# Fitting a nanobody to a YxeA family protein

A surface that mixes charged and oily side chains sets a binder a tricky problem. Covering the oily patches is favorable, but every charge stripped of water along the way needs a new partner. The target here, a YxeA family protein from Bacillales, presents such a surface: strands and loops rich in glutamate and aspartate, interspersed with aromatic and aliphatic residues.

The target sequence is: MKKKIGWIIATSTALIAAAPLYYFITLSLYEPSEDLYHFPVPTHAKLVGDNEHGHQYDWSRASEENGIPYGFEMVLKANGWEKGEREGASVYYTKGDHTIDLMSTSKHLDILRVDR

The starting binder is a 125-residue nanobody: QVQLVESGGGLVQAGGSLRLSCAASGSTSGINKMGWYRQAPGKQRELVAAIFSDGFTIYADSVKGRFTISRGNAKNTVYLQMNSLSVEDTAVYYCAAPKVVRGPGGPKLGFKSYWGQGTQVTVSS

The predicted pose of the binder on its target:
Amino acid sequence: MKKKIGWIIATSTALIAAAPLYYFITLSLYEPSEDLYHFPVPTHAKLVGDNEHGHQYDWSRASEENGIPYGFEMVLKANGWEKGEREGASVYYTKGDHTIDLMSTSKHLDILRVDR
Amino acid sequence: QVQLVESGGGLVQAGGSLRLSCAASGSTSGINKMGWYRQAPGKQRELVAAIFSDGFTIYADSVKGRFTISRGNAKNTVYLQMNSLSVEDTAVYYCAAPKVVRGPGGPKLGFKSYWGQGTQVTVSS
């Protein structure tokens, strides 16, 4: 019985410690884009378009069916971006007066400015 | 208060072509993008193509080089020219337009999304 309590404490402590590690590792996978109002962009995404609408990327983790990974949503929330409704391939994010049209399709990510 | 009406769907043999049309009517100010989506039986709806008011276009990888989205002279009508059709293109095609709206008393933008009823495209082998 005392050994089982020791194992319960050890496993619970490991689970508690894993959460901050996951969070900080996840933060390191994204970096702010100055041209997109500091909107976080995956560091492994390959820039394939830069134009008046915003940035276009090839990114293996992009999906239309599932949208963006949970880690990306967590980073967006942590940086003050409020998630709007999903409308087709688009999810609109807002921070202050800025709006981003985040379009996620199979292996492709468009991060587009919505002008007022 | 925006209505989207699709037309141009039908039955076509593999290798053939179709041209879909989508007309927007009503309070169309604030629509900066119009797009085509499709849903095949047993699949989730997917983006096919989108066009912005200035002519910028986006295509799904599966249709690049075969499909062309364009805007009519009146700018409230969008076309999808579909060439080299295959059985995998069989789906209901929907026109969609997000409209930018302003929230009451605030500087933040809101959005309303409008969808057409859909038009069936069937490609026979």
């Amino acid at each position: 019985m005392k050994k089982k309590i020791g194992w319960i404490i050890a496993t619970s402590t490991a689970l508690i410690a894993a959460a901050p590690l996951y969070y900080f590792i996840t933060l390191s996978l994204y970096e702010p884009s100055e041209d997109l109002y500091h909107f976080p962009v995956p560091t492994h995404a390959k820039l394939v378009g830069d134009n008046e609408h915003g940035h276009q990327y090839d990114w293996s983790r992009a999906s239309e069916e599932n949208g963006i990974p949970y880690g990306f949503e967590m980073v967006l929330k942590a940086n003050g971006w409020e998630k709007g409704e999903r409308e087709g391939a688009s999810v609109y994010y807002t921070k202050g007066d800025h709006t981003i049209d985040l379009m996620s399709t199979s292996k492709h990510l468009d991060i587009l400015r919505v002008d007022r | 208060q925006v209505q989207l009406v699709e037309s141009g769907g039908g039955l076509v043999q593999a290798g053939g072509s179709l041209r879909l049309s989508c007309a927007a009517s009503g309070s169309t100010s604030g629509i900066n993008k119009m797009g085509w989506y499709r849903q095949a039986p047993g699949k989730q709806r997917e983006l096919v193509a989108a066009i912005f008011s200035d002519g910028f276009t986006i295509y799904a990888d599966s249709v690049k080089g075969r499909f062309t989205i364009s805007r009519g002279n009146a700018k409230n009508t969008v076309y999808l020219q579909m060439n080299s059709l295959s059985v995998e293109d069989t789906a209901v095609y929907y026109c969609a337009a997000p409209k930018v709206v302003r929230g009451p008393g605030g500087p933040k933008l809101g959005f309303k999304s409008y969808w057409g009823q859909g038009t069936q495209v069937t490609v026979s082998s």

Nothing here is measured at the bench; both structures and binding effects are computational predictions. Residues are numbered sequentially along each chain, without an antibody numbering scheme, and CDR1 to CDR3 are the nanobody's variable loops. A script picks the substitutions, and each variant is built on and compared with the best design so far, called the working design.

1. Suppose N32H and F111V go into the binder: is that an upgrade? Yes, a large predicted one, and this variant becomes the working design. In CDR1, Asn32 has no steady partner, whereas His32 hydrogen-bonds to the target's Tyr92 and rests against its Asp101 and Val114. In CDR3, Phe111 touches target Glu87 and Tyr92, and the smaller valine keeps only Tyr92. Histidine may fill a gap while valine eases crowding, but the credit cannot be divided.

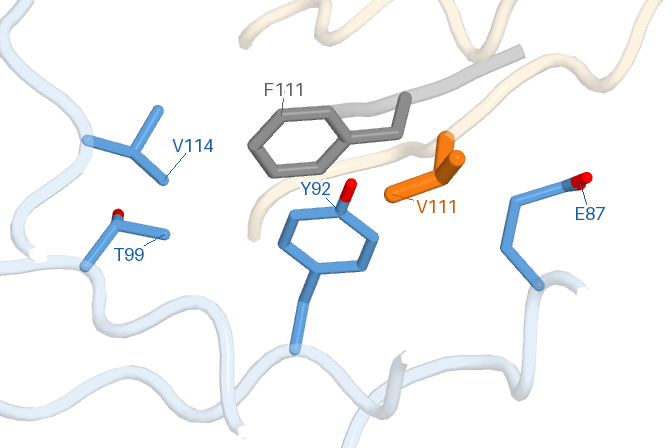
F111V near target Glu87, Tyr92, Thr99 and Val114, with the old side chain gray, the new one orange and target residues blue. Throughout, dashed lines are the polar contacts of just the one model drawn; only those that persist from model to model count as bonds in the text.

2. Which way does binding move with P107M and S113D? Downward, in the prediction. Binder Met107 only grazes target Gly96 and Asp97, where proline had no steady contact. Binder Ser113 lies against target Glu87, so aspartate there puts two negative charges side by side, a plausible source of the loss.

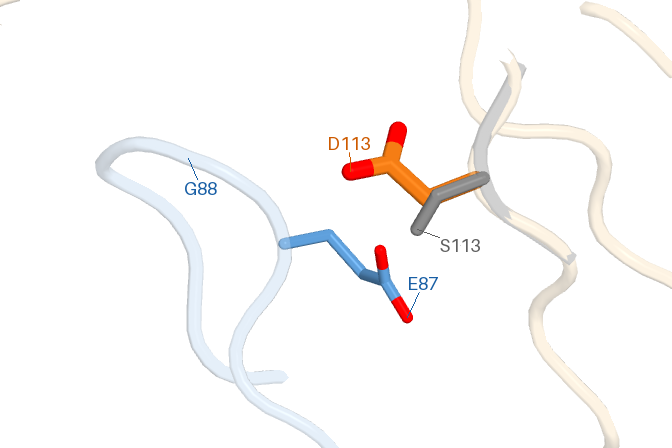
S113D beside target Glu87 and Gly88.

3. Do I58Y and S113Y make a better, worse or equivalent binder? A far worse one, as modelled. Binder Tyr58 keeps isoleucine's contact with target Met103 and adds Thr105, while binder Tyr113 reaches target Tyr92 as well as Glu87. Yet the nanobody's framework residue Tyr37 loses its hold on target Gly88 and the Ala89 backbone. The added bulk may be displacing an existing fit.

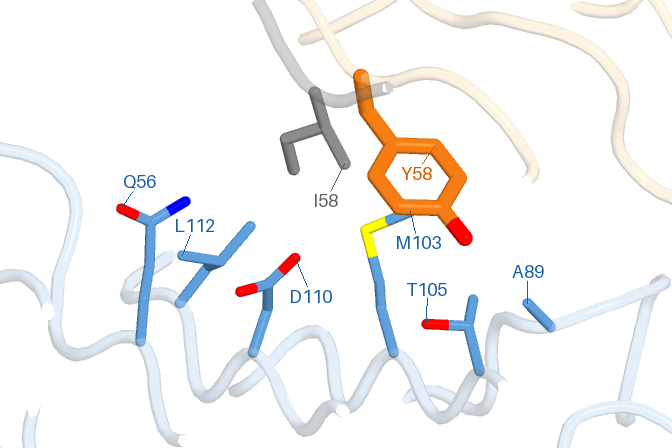
I58Y among target Gln56, Met103, Thr105 and Asp110.

4. Is it fair to say that F52S with V111Y outperforms the working design? No, it is predicted to underperform badly. Before the change, binder Phe52 leans on target His53 and Leu112, and binder Val111 on target Tyr92. The variant cannot be placed reliably on the target, so it offers no new contacts to interpret.

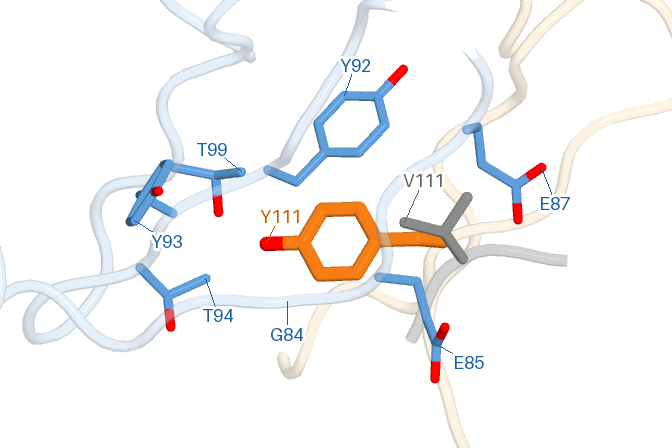
V111Y with nearby target residues, including Glu87, Tyr92 and Thr99.

5. Are S53N and G103I likely to make the binder stickier? Yes, predicted binding improves, and both join the working design. Neither binder position touches the target steadily, before or after, although binder Leu109 gains a contact with target Arg116. Replacing a flexible glycine could help CDR3 hold its shape, but the contacts do not establish the cause.

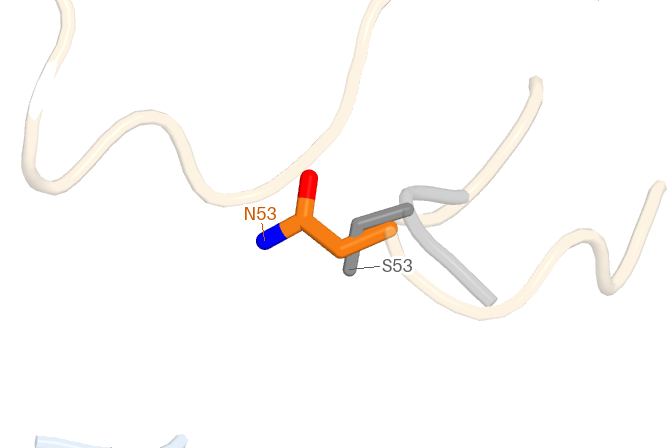
S53N, with no target residue close enough to draw.

6. Do F52S and P98Y improve complementarity? No, computed binding worsens sharply. Binder Ser52 loses the ring's contacts with target His53 and Leu112. Binder Pro98 sits against target Tyr92, whereas its replacement meets Glu87 instead. Both substitutions give up packing against a target ring, and either could be costly.

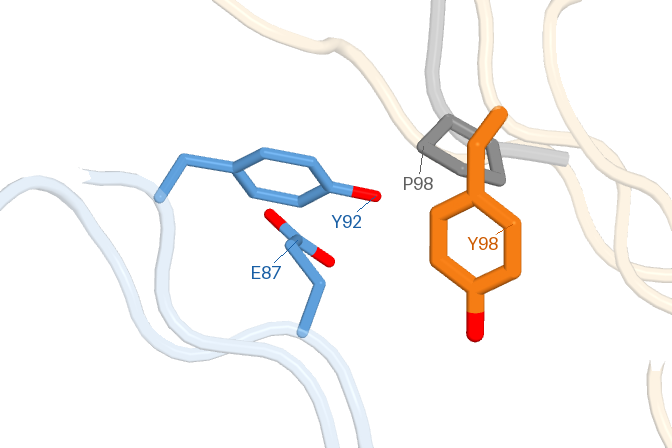
P98Y next to target Glu87 and Tyr92.

7. Would swapping in I58T and V111F be an upgrade? No, the prediction is a steep downgrade. Binder Thr58 still touches target Met103 and adds a hydrogen bond to Asp110, while binder Phe111 extends from target Tyr92 to Thr99 and Val114. Elsewhere, the binder's Phe52, Asp61 and Pro98 lose packing against the target's His53, His108 and Tyr92, respectively. Local gains seem to come at the expense of the wider fit.

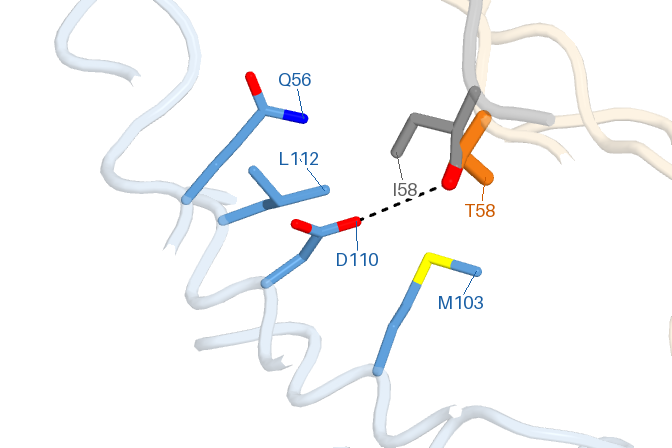
I58T near target Gln56, Met103, Asp110 and Leu112.

8. In which direction do P107N and S113A shift binding? Neither: the prediction is about level, so the working design stays. Binder Pro107, which by now makes a backbone hydrogen bond to target Arg116, gives way to an asparagine that just brushes target Asp97. Binder Ala113 rests on target Glu87 as serine does, suggesting that the hydroxyl is dispensable.

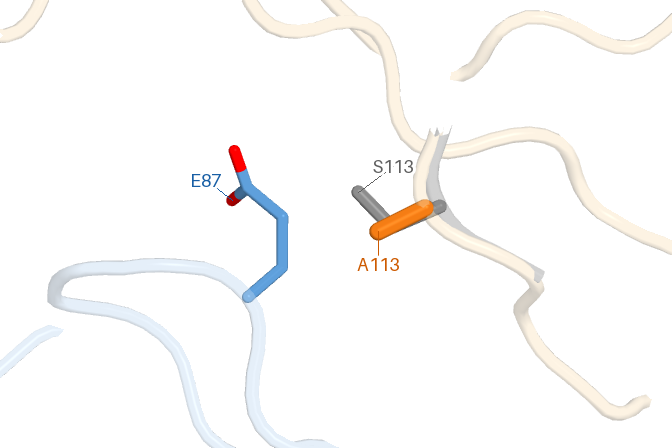
S113A beside target Glu87.

9. Is the variant with P107M and S113A better, worse or equivalent? Equivalent by prediction, and it is not kept. Binder Met107 loses the backbone bond to target Arg116, while alanine preserves the contact with target Glu87. Since P107M is tolerated here, aspartate looks the likelier culprit in variant 2, though the working design has changed in between.

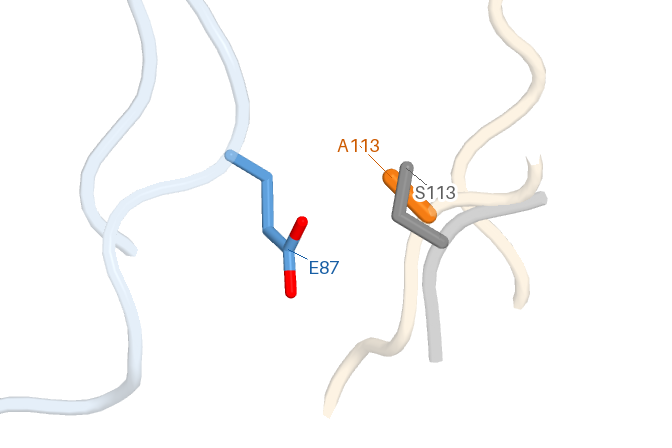
S113A and its target neighbor Glu87.

10. Can we say that F56Y with L109W beats the working design? No, modelled performance is on par, and neither is carried forward. Binder Tyr56 inherits the contact with target His53, and binder Trp109 the one with target Arg116. Both positions appear to have room for more bulk. A new salt bridge from binder Lys33 to target Glu87 brings no evident net benefit.

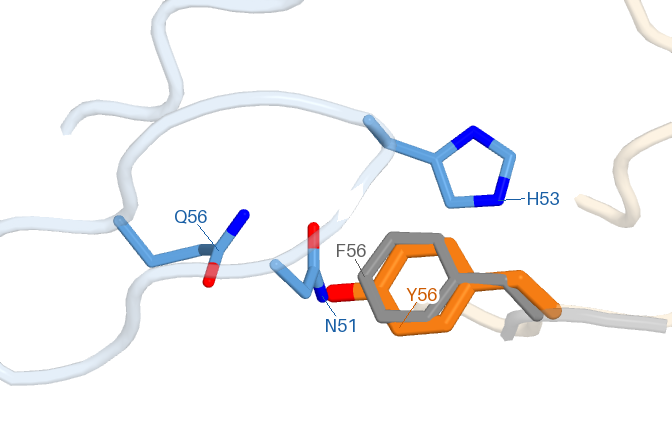
F56Y near target Asn51, His53 and Gln56.

11. Should K108R and V111Y make the nanobody stickier? No, it is expected to be much less sticky. Binder Arg108 retains lysine's salt bridge to target Glu82, and binder Tyr111 still meets target Tyr92, but binder Asp61 loses its hydrogen bond and packing with target His108. With that salt bridge conserved, suspicion falls on the ring at 111, in line with variants 4 and 7.

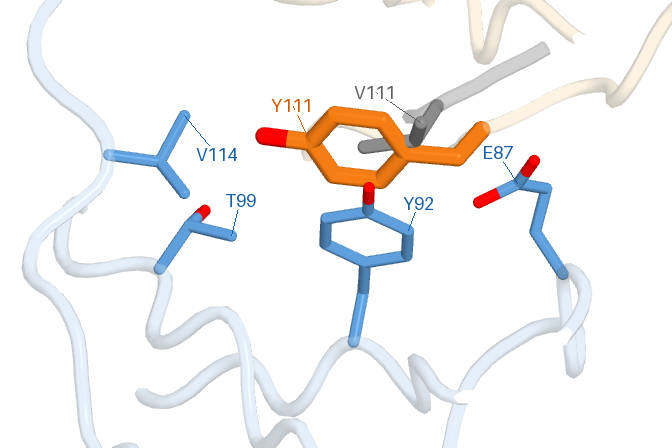
V111Y among target Glu87, Tyr92, Thr99 and Val114.

12. Does the interface fit better with V111W and S113K? No, predicted binding is far worse. Binder Val111 and Ser113 sit against target Tyr92 and Glu87, but no trustworthy arrangement emerges for their replacements. Although lysine could in principle pair with the glutamate, these larger side chains may simply not fit.

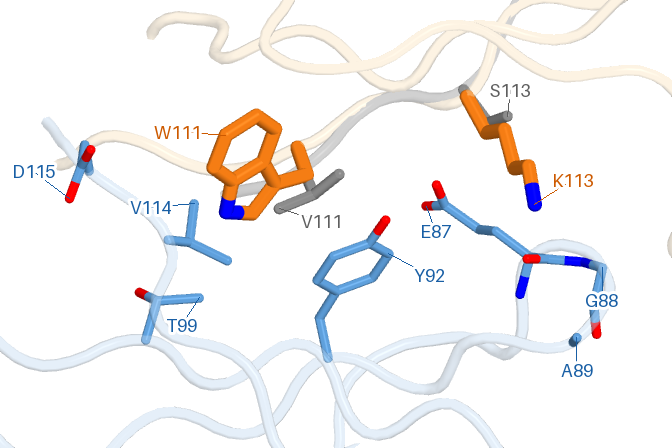
V111W and S113K laid onto the earlier design's pose, near target Glu87, Tyr92, Thr99 and Val114.

13. Suppose the binder takes K112R and S113Y: would that be a step up? No, it is a large computed step down. Binder position 112 has no steady target contact with either side chain. Binder Tyr113 again spans target Glu87 and Tyr92, and binder Asp61 lets go of target His108. Together with variant 3, this suggests that tyrosine is too big for 113.

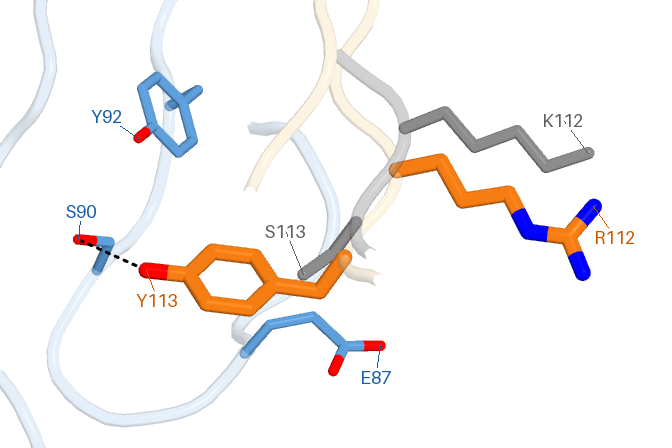
S113Y and K112R with target Glu87, Ser90 and Tyr92.

14. Does binding go up or down with K33R and F52S? Far down, the model predicts. Binder Lys33 hydrogen-bonds to target Ser90 and forms a salt bridge with Asp101. Arginine drops the first, keeps the second, and adds a bridge to target Asp110 plus contacts with Met103 and Leu112. Binder Ser52, meanwhile, loses target His53 and scarcely reaches Leu112. Every variant carrying F52S has fared badly, which points to the missing ring and leaves arginine's own effect unknown.

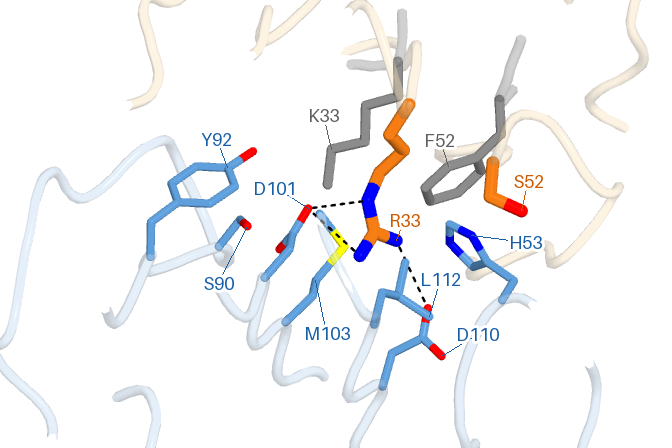
K33R and F52S with target His53, Ser90, Asp101, Met103, Asp110 and Leu112.

15. How do P98V and S113T rate: better, worse or the same? Much worse, by prediction. Binder Val98 makes only glancing contact with target Tyr92, where proline sits snugly. Binder Thr113 adds a hydrogen bond to target Glu87, but the framework's Tyr37, Gln44 and Trp115 lose contacts with target Ala89, Glu65 and Gly88, respectively. Losing proline's rigidity or adding threonine's branch could each unsettle this region.

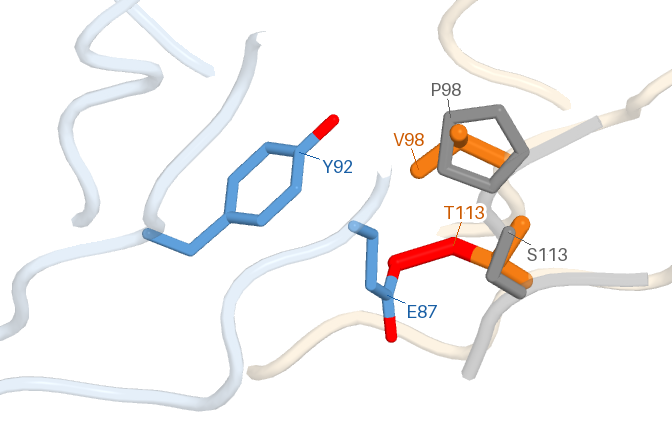
S113T and P98V beside target Glu87 and Tyr92.

16. Is it true that H32Y with L109I outdoes the working design? No, they are predicted to be about even, and the working design stands. Binder His32 at this stage hydrogen-bonds to target Asp101 and lies against Tyr92, Asp101 and Val114, and tyrosine reproduces all of that. Binder Ile109 trades leucine's contact with target Arg116 for Thr99. Either polar ring appears to suit position 32.

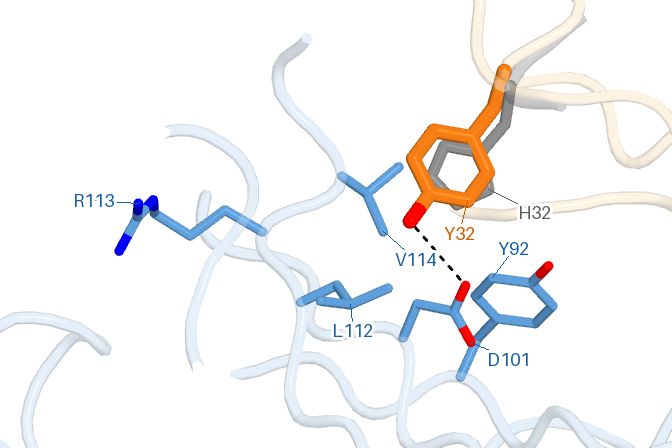
H32Y near target Tyr92, Asp101 and Val114.

17. Are D54I and F56L likely to give a stickier binder? No, a far less sticky one is expected. Binder Ile54 removes a negative charge near target Glu52, but replaces aspartate's hydrogen bond to target His53 with simple packing. Binder Leu56 leaves that histidine for target Gln56 and Leu112. A weaker grip on the histidine may outweigh any relief from repulsion.

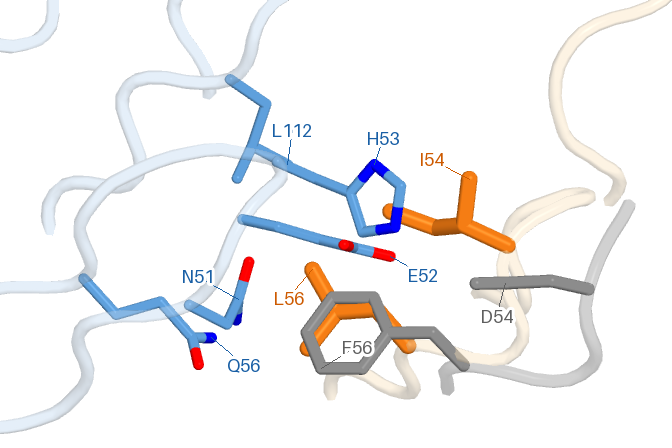
F56L and D54I with target Glu52, His53, Gln56 and Leu112.

The best design overall is variant 5, which carries N32H, S53N, G103I and F111V and is predicted to bind far better than the start.

Its sequence is: QVQLVESGGGLVQAGGSLRLSCAASGSTSGIHKMGWYRQAPGKQRELVAAIFNDGFTIYADSVKGRFTISRGNAKNTVYLQMNSLSVEDTAVYYCAAPKVVRIPGGPKLGVKSYWGQGTQVTVSS

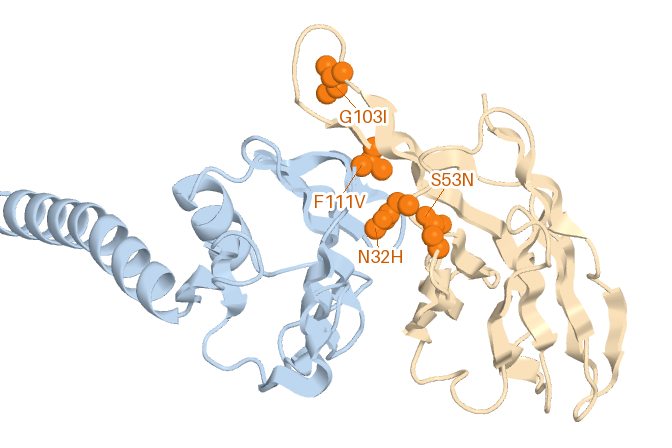
The final complex, with the target pale blue, the binder pale orange and side chains that differ from the start as orange spheres.

So what does this target want? Because the substitutions come in pairs, preferences at single positions are inferences. The predictions favor surrounding target Tyr92 with a polar ring at binder position 32, proline at 98 and a compact valine at 111. Against target Glu87, they favor a very small side chain at binder 113, either serine or alanine. Around target His53, they favor the binder's Phe52, an aromatic ring at 56 and the hydrogen-bonding Asp54.

The best model also pairs binder Lys33 and Lys108 with target Asp101 and Glu82, binder Ile58 with target Met103, and binder Asp61 with target His108, while the framework's Tyr37, Gln44, Leu47 and Trp115 broaden the interface. Binder Asn53 and Ile103 are favored as a pair, apparently indirectly, and positions 107 and 109 tolerate some variety.

The predictions argue against aromatic bulk at binder 111, anything larger than serine at 113, and serine in place of Phe52. Above all, they favor preserving the whole fit, since variants that gain a hydrogen bond or salt bridge while losing established packing repeatedly come out behind.